Researcher: The surface this nanobody covers on its target, a PadR family transcriptional regulator from Alphaproteobacteria, spans a helical face and the neighbouring strands.

The target sequence is: MTRTRVPSPQTKKILSALLDEGDRGDYGYELIRRLGIKSGTLYPILMRLADQGFMEAEWRDPSPPGRPPRQVYRLTARGVELARQNPPELGRNVRASTGPATA

The starting nanobody is: QVQLVESGGGLVQAGGSLRLSCAASGNIYRIGNVGWYRQTPGSQRELVATIEGGDIDSAGNTNYVDSVKGRFTISGDNAKNTVYLQMSSLKPEDTAVYYCNLGIRYPGTRKMHFYWGQGTQVTVSS

Computed backbone of the complex, before any changes:
Amino acid sequence: MTRTRVPSPQTKKILSALLDEGDRGDYGYELIRRLGIKSGTLYPILMRLADQGFMEAEWRDPSPPGRPPRQVYRLTARGVELARQNPPELGRNVRASTGPATA
Amino acid sequence: QVQLVESGGGLVQAGGSLRLSCAASGNIYRIGNVGWYRQTPGSQRELVATIEGGDIDSAGNTNYVDSVKGRFTISGDNAKNTVYLQMSSLKPEDTAVYYCNLGIRYPGTRKMHFYWGQGTQVTVSS
Repeated sequence: MTRTRVPSPQTKKILSALLDEGDRGDYGYELIRRLGIKSGTLYPILMRLADQGFMEAEWRDPSPPGRPPRQVYRLTARGVELARQNPPELGRNVRASTGPATA
Repeated sequence: QVQLVESGGGLVQAGGSLRLSCAASGNIYRIGNVGWYRQTPGSQRELVATIEGGDIDSAGNTNYVDSVKGRFTISGDNAKNTVYLQMSSLKPEDTAVYYCNLGIRYPGTRKMHFYWGQGTQVTVSS
């Protein structure tokens, strides 16, 4: 059986963030800012996900007009499945505990 | 169909300079994302520098990994559909196969298509 290797912790964070945005997708600069990761971590992961068919990108018209267009990244259907199968480690604690789940 | 042609690699002494080029041809409306990556045997491909945004020939949002800041400059020329990596003060540690990665928008669609170059060897001797 052929399958993708288990994603790294940083890949799981990126998958989770993109899963939360759904079809809207998210900007590269927002992923960097929200996840606290560097561009040197983000972009290789995004390109590997694209190469494997888990992620795609599109141009988004600027708002307001006159600003440069920007690219958004979003999961494909296969990427959504991968993300759901590989929640981030912190995400595992969210569902359950009546005790201290945060920290 | 888009094709990428990389050039500018080769053998150079430590402290030297090289300029890599990546020219895209085909039915292209705009280059939106630019990245230069490098890879040594047995390692994953790592980012070197990127331009994000739809205007690669102006001060778009550029990012560099720490190991190349101040030594490498990424740039582009929309009129030629070409992107560059100027590498200066080269070190043996910069030895790798360098790949360009371009996000390209075709006319009539907002969808981006990512293309990888075939790679060009840069070898820095001490």

Modeller: Every structure and outcome here is computed, with predictions rather than assays deciding each comparison. Numbering runs sequentially along each chain, without an antibody scheme. Each variant edits the best binder so far, called the reference.

Researcher: Does the T50->V/E52->T/F114->S variant gain or lose affinity against the reference?

Modeller: It loses a great deal of predicted affinity. In the reference, binder T50 and E52 in CDR2 lie against target Y43, E52 also hydrogen-bonding to it, while F114 in CDR3 covers target M47 and A57. The variant has no reliable placement, and the edits' effects cannot be separated.

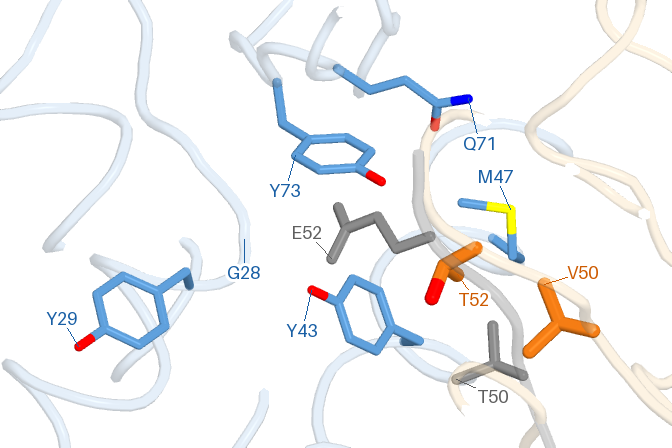
E52->T and T50->V near target Y43, M47, Q71 and Y73, with old side chains gray, new ones orange and target residues blue. Only one of the repeated predictions is pictured each time, with dashes for its possible hydrogen bonds; some don't hold up in repeat predictions, and the text doesn't count them.

Researcher: Is N101->M harmful or helpful?

Modeller: Very harmful, the prediction suggests. Binder N101 in CDR3 rests against target M47. Methionine might seem a natural partner, but no convincing complex emerges, perhaps because the position needs its polar amide.

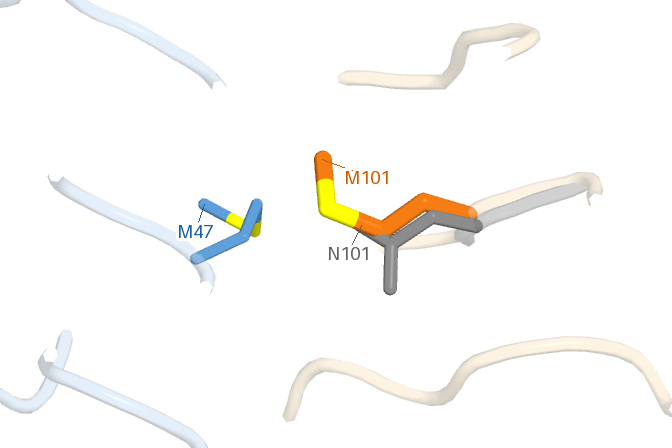
N101->M overlaid on the reference pose, beside target M47.

Researcher: Should G32->F go into the affinity-maturation round?

Modeller: No; it is predicted to undermine binding. Binder G32 in CDR1 makes a backbone hydrogen bond to target Q71, which phenylalanine trades for contact with target W59. Binder R30, D66 and W116 also lose their respective contacts with target W59, K38 and M47, suggesting that the added bulk shifts the interface.

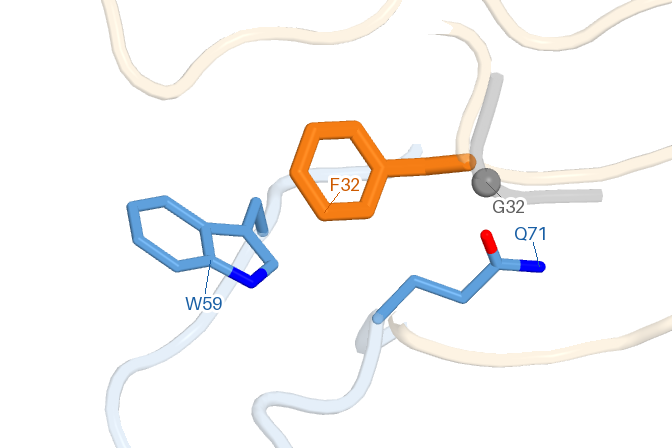
G32->F with target W59 and Q71.

Researcher: Describe the change in predicted affinity from N101->I.

Modeller: Predicted affinity falls sharply. A branched hydrocarbon replaces the amide beside target M47, and the binder's placement becomes uncertain. Hydrophobicity alone seems insufficient here.

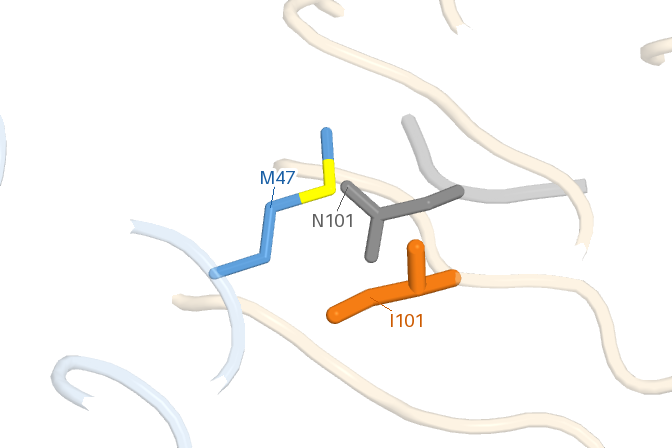
N101->I beside target M47.

Researcher: How does N101->A affect recognition of the target?

Modeller: Predicted recognition suffers badly, with no dependable binding arrangement. Alanine removes the amide next to target M47 without adding bulk, so crowding alone is unlikely to explain this position's sensitivity.

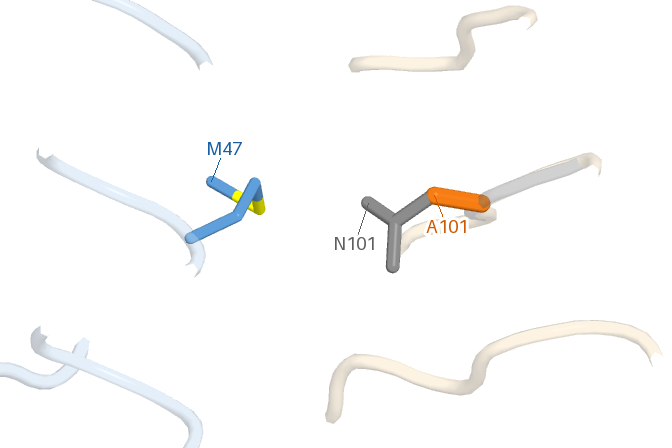
N101->A overlaid on the reference pose, with target M47.

Researcher: Should I worry that F114->D might wreck binding?

Modeller: Yes, binding is predicted to worsen greatly. Binder F114 gives target M47 and A57 a nonpolar partner, and the variant cannot be placed reliably. Burying a carboxylate on that patch is probably costly.

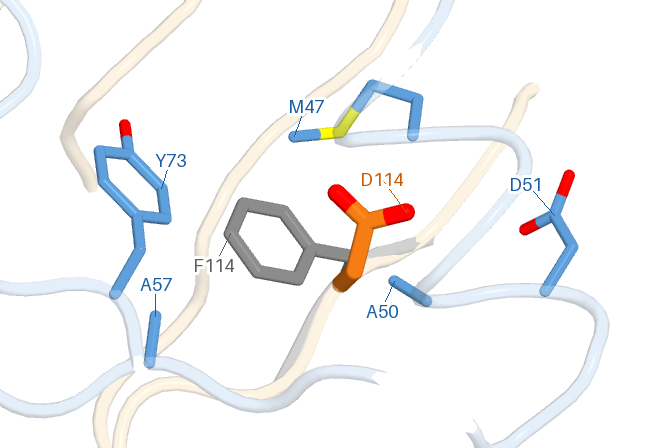
F114->D overlaid on the reference pose, near target M47, D51 and A57.

Researcher: Does S58->Y gain or lose affinity?

Modeller: Neither; predicted affinity is about the same. Neither serine nor tyrosine at this CDR2 position keeps a lasting contact with the target. The reference retains serine.

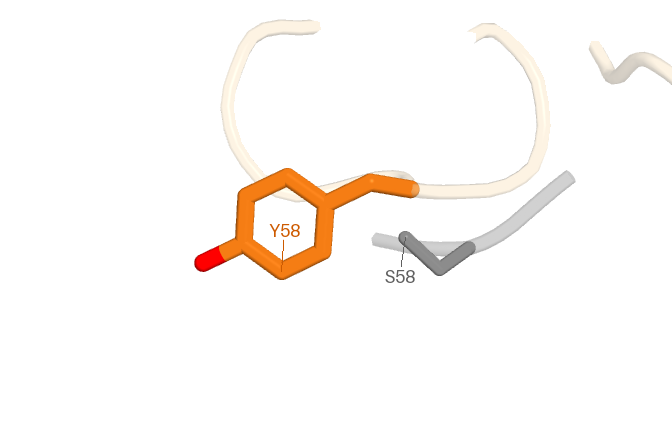
S58->Y, with no target residue close enough to draw.

Researcher: Is T50->D helpful or harmful?

Modeller: Strongly harmful, by prediction. Binder T50 sits against target Y43, whereas the aspartate variant finds no clear seat. A charge that prefers water may be poorly suited to packing against that ring.

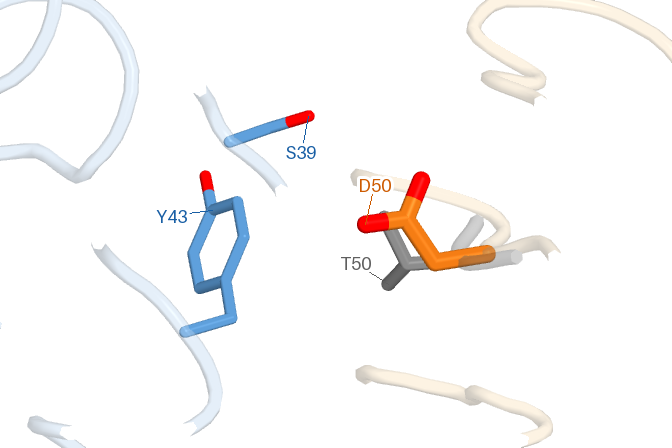
T50->D with target S39 and Y43.

Researcher: Does N101->Y belong in the maturation round?

Modeller: No; it is expected to undermine binding severely. With a large ring replacing the amide beside target M47, the complex is no longer well defined. Tyrosine's hydroxyl is apparently no substitute for that amide.

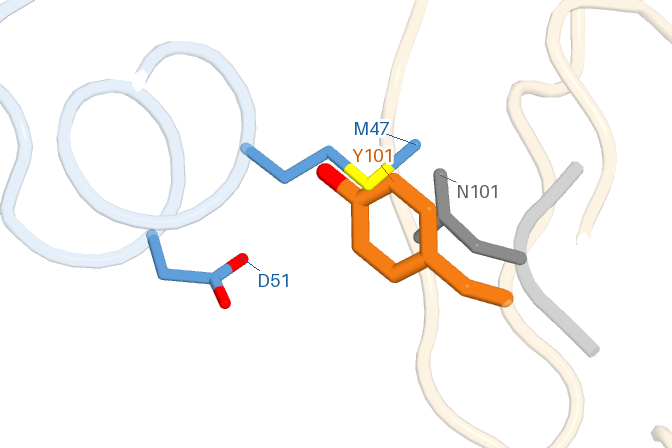
N101->Y with target M47 and D51.

Researcher: What happens to predicted affinity with G54->T/N101->P/M112->K?

Modeller: It falls steeply, and no trustworthy pose remains. In the reference, binder G54 grazes target W59, P69 and Q71, and binder N101 meets target M47. M112 in CDR3 pairs its backbone with target A57 and lies across target A57, E58, W59 and Q71. Proline could distort CDR3 and lysine could spoil that packing, but no edit is isolated.

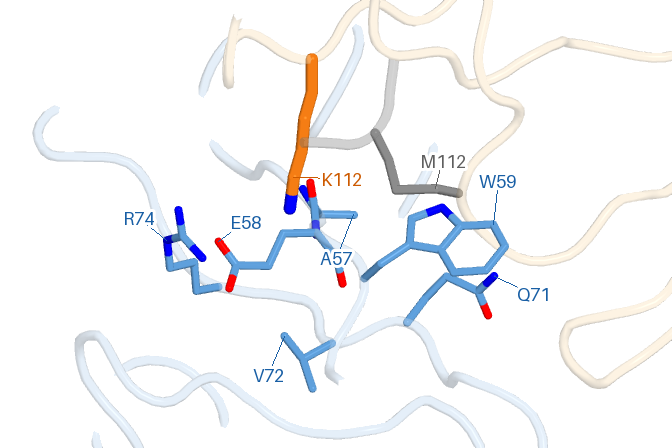
M112->K overlaid on the reference pose, near target A57, E58, W59 and Q71.

Researcher: Could you help me understand how I31->V/G54->Q/F114->L affects recognition?

Modeller: Modelled recognition suffers. Binder V31 loses a glancing contact with target W59, while binder Q54 settles against target W59 and P69. Binder L114 still reaches target M47 but not A57, and binder R30 and M112 both leave target W59. These losses may outweigh the new packing, though no single edit can be blamed.

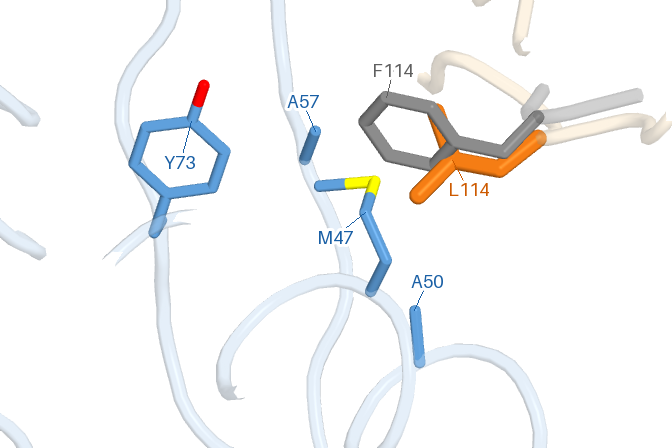
F114->L with target M47, A50, A57 and Y73.

Researcher: I'm worried R30->S/D57->N/Y106->R might wreck binding. Should I be?

Modeller: No, it is predicted to enhance it, and this variant becomes the reference. Serine at binder position 30 in CDR1 gives up arginine's contact with target W59. Binder positions 57 in CDR2 and 106 in CDR3 have no stable target contact before or after. Binder E52 gains packing against target Y73, which may help, but the responsible edit is unclear.

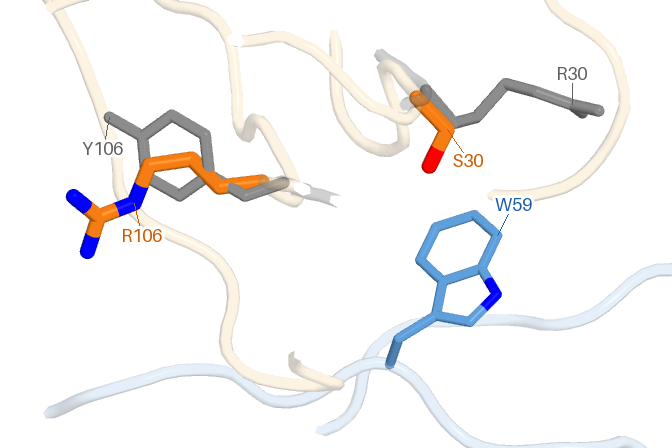
R30->S and Y106->R with target W59.

Researcher: Does T50->L gain or lose affinity against that reference?

Modeller: It gains predicted affinity and is carried forward. Leucine meets target Y43, as threonine does, while binder N63 loses contact with target S39. The larger nonpolar side chain plausibly fits the aromatic ring better, consistent with aspartate's poor showing.

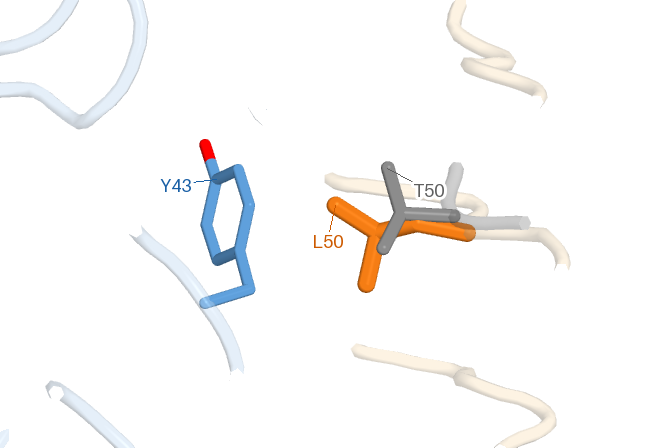
T50->L beside target Y43.

Researcher: Is the reversion N57->D harmful or helpful?

Modeller: Neither, according to the prediction, so the reference keeps N57. Neither residue steadily engages the target, although binder D55 and N63 pick up contacts with target P68 and S39, respectively. The earlier triple edit's gain therefore probably owes more to R30->S, Y106->R or both.

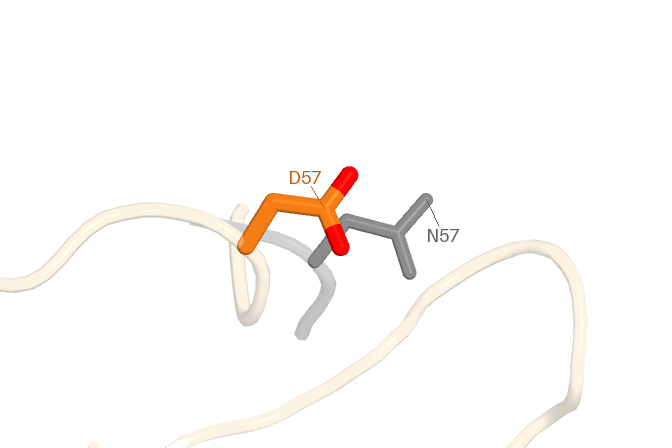
N57->D, with no target residue close enough to draw.

Researcher: Should L50->T/N57->D/S58->D go into maturation?

Modeller: No; predicted binding is far weaker. Binder T50 still touches target Y43, binder N63 regains target S39, and neither aspartate holds a target contact. Giving up leucine probably contributes, and adjacent negative charges might unsettle CDR2, but the contacts don't explain so large a drop.

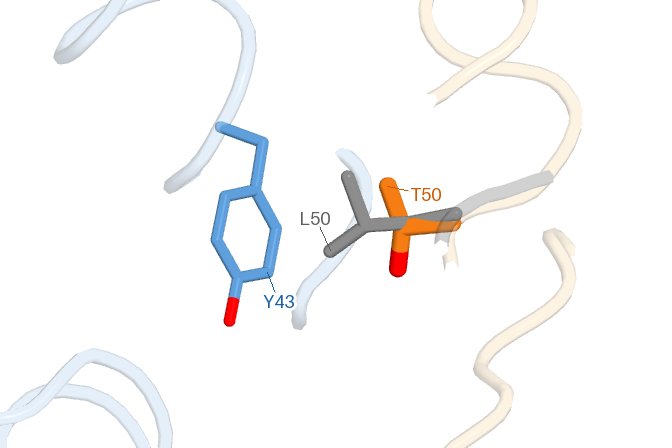
L50->T beside target Y43.

Researcher: How does predicted affinity change with N101->Q?

Modeller: It holds steady, and the reference keeps N101. Glutamine preserves the contact with target M47. Unlike the other replacements here, it also retains an amide, supporting the inference that this group matters more than exact length.

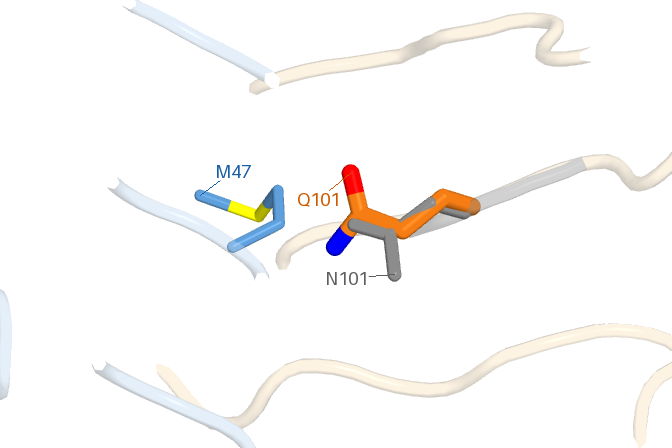
N101->Q beside target M47.

Researcher: I wonder what F114->P does to recognition.

Modeller: Predicted recognition suffers greatly. The reference's F114 touches target M47, A57 and Y73, while the proline variant has no credible docked arrangement. Proline removes the aromatic surface and constrains the backbone, and either could matter.

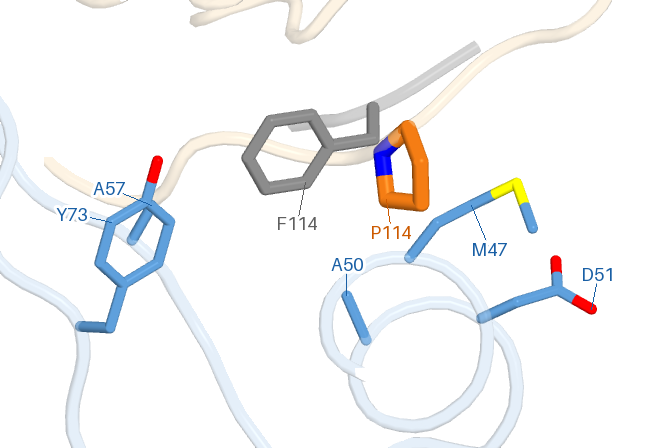
F114->P near target M47, A57 and Y73.

Researcher: Should I be worried about binding with H113->D?

Modeller: No, binding is expected to improve, and the edit joins the reference. Neither residue at this CDR3 position has a persistent target contact. Binder N33 gains a hydrogen bond to target Q71, and binder R110 takes over from M112 in packing against target W59. The benefit may be indirect, through a shift in the loop.

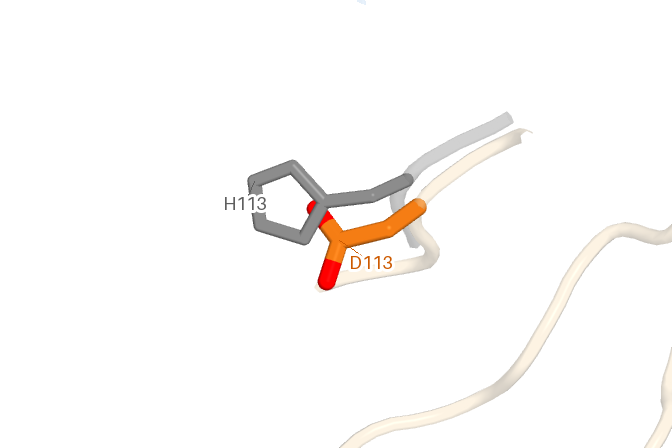
H113->D, with no target residue close enough to draw.

Researcher: Which design is best overall?

Modeller: The one carrying R30->S/T50->L/D57->N/Y106->R/H113->D. It is predicted to bind far better than the start, with a confidently modelled interface.

Its sequence is: QVQLVESGGGLVQAGGSLRLSCAASGNIYSIGNVGWYRQTPGSQRELVALIEGGDINSAGNTNYVDSVKGRFTISGDNAKNTVYLQMSSLKPEDTAVYYCNLGIRRPGTRKMDFYWGQGTQVTVSS

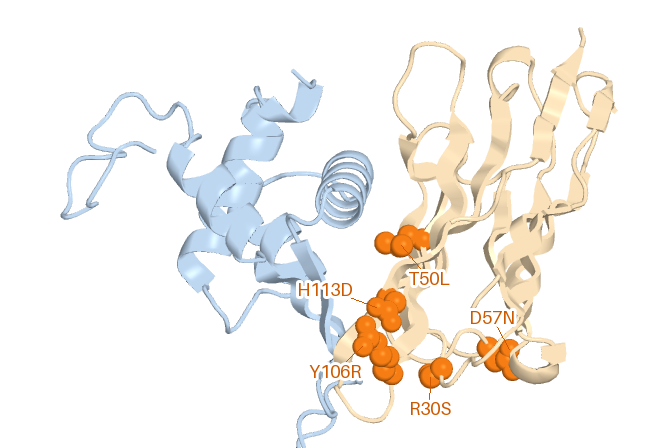
The whole final complex, with the target pale blue, the binder pale orange and side chains that differ from the start as orange spheres.

Researcher: What does this target want from a binder?

Modeller: On the helical face, the predictions favor nonpolar packing supported by hydrogen bonds. Target Y43 suits leucine at binder position 50, alongside binder E52, which hydrogen-bonds to target Y43 and Y73. Target M47 suits the binder's aromatic F114 and W116, with asparagine or glutamine at 101. Framework residues Y37 and L47 cover target P44, and binder D66 forms a salt bridge with target K38, though no variant tests these.

Along the strands, the favored design pairs the backbones of binder M112 and R110 with target A57 and W59, and binder K111 forms a salt bridge with target E56. Binder G32 and N33 hydrogen-bond to target Q71. Aspartate at binder position 113 is favored even without a steady contact of its own.

Within the binder, the predictions argue against losing the amide at 101, putting aspartate at 50, replacing F114 with aspartate or proline, or adding a bulky ring at 32.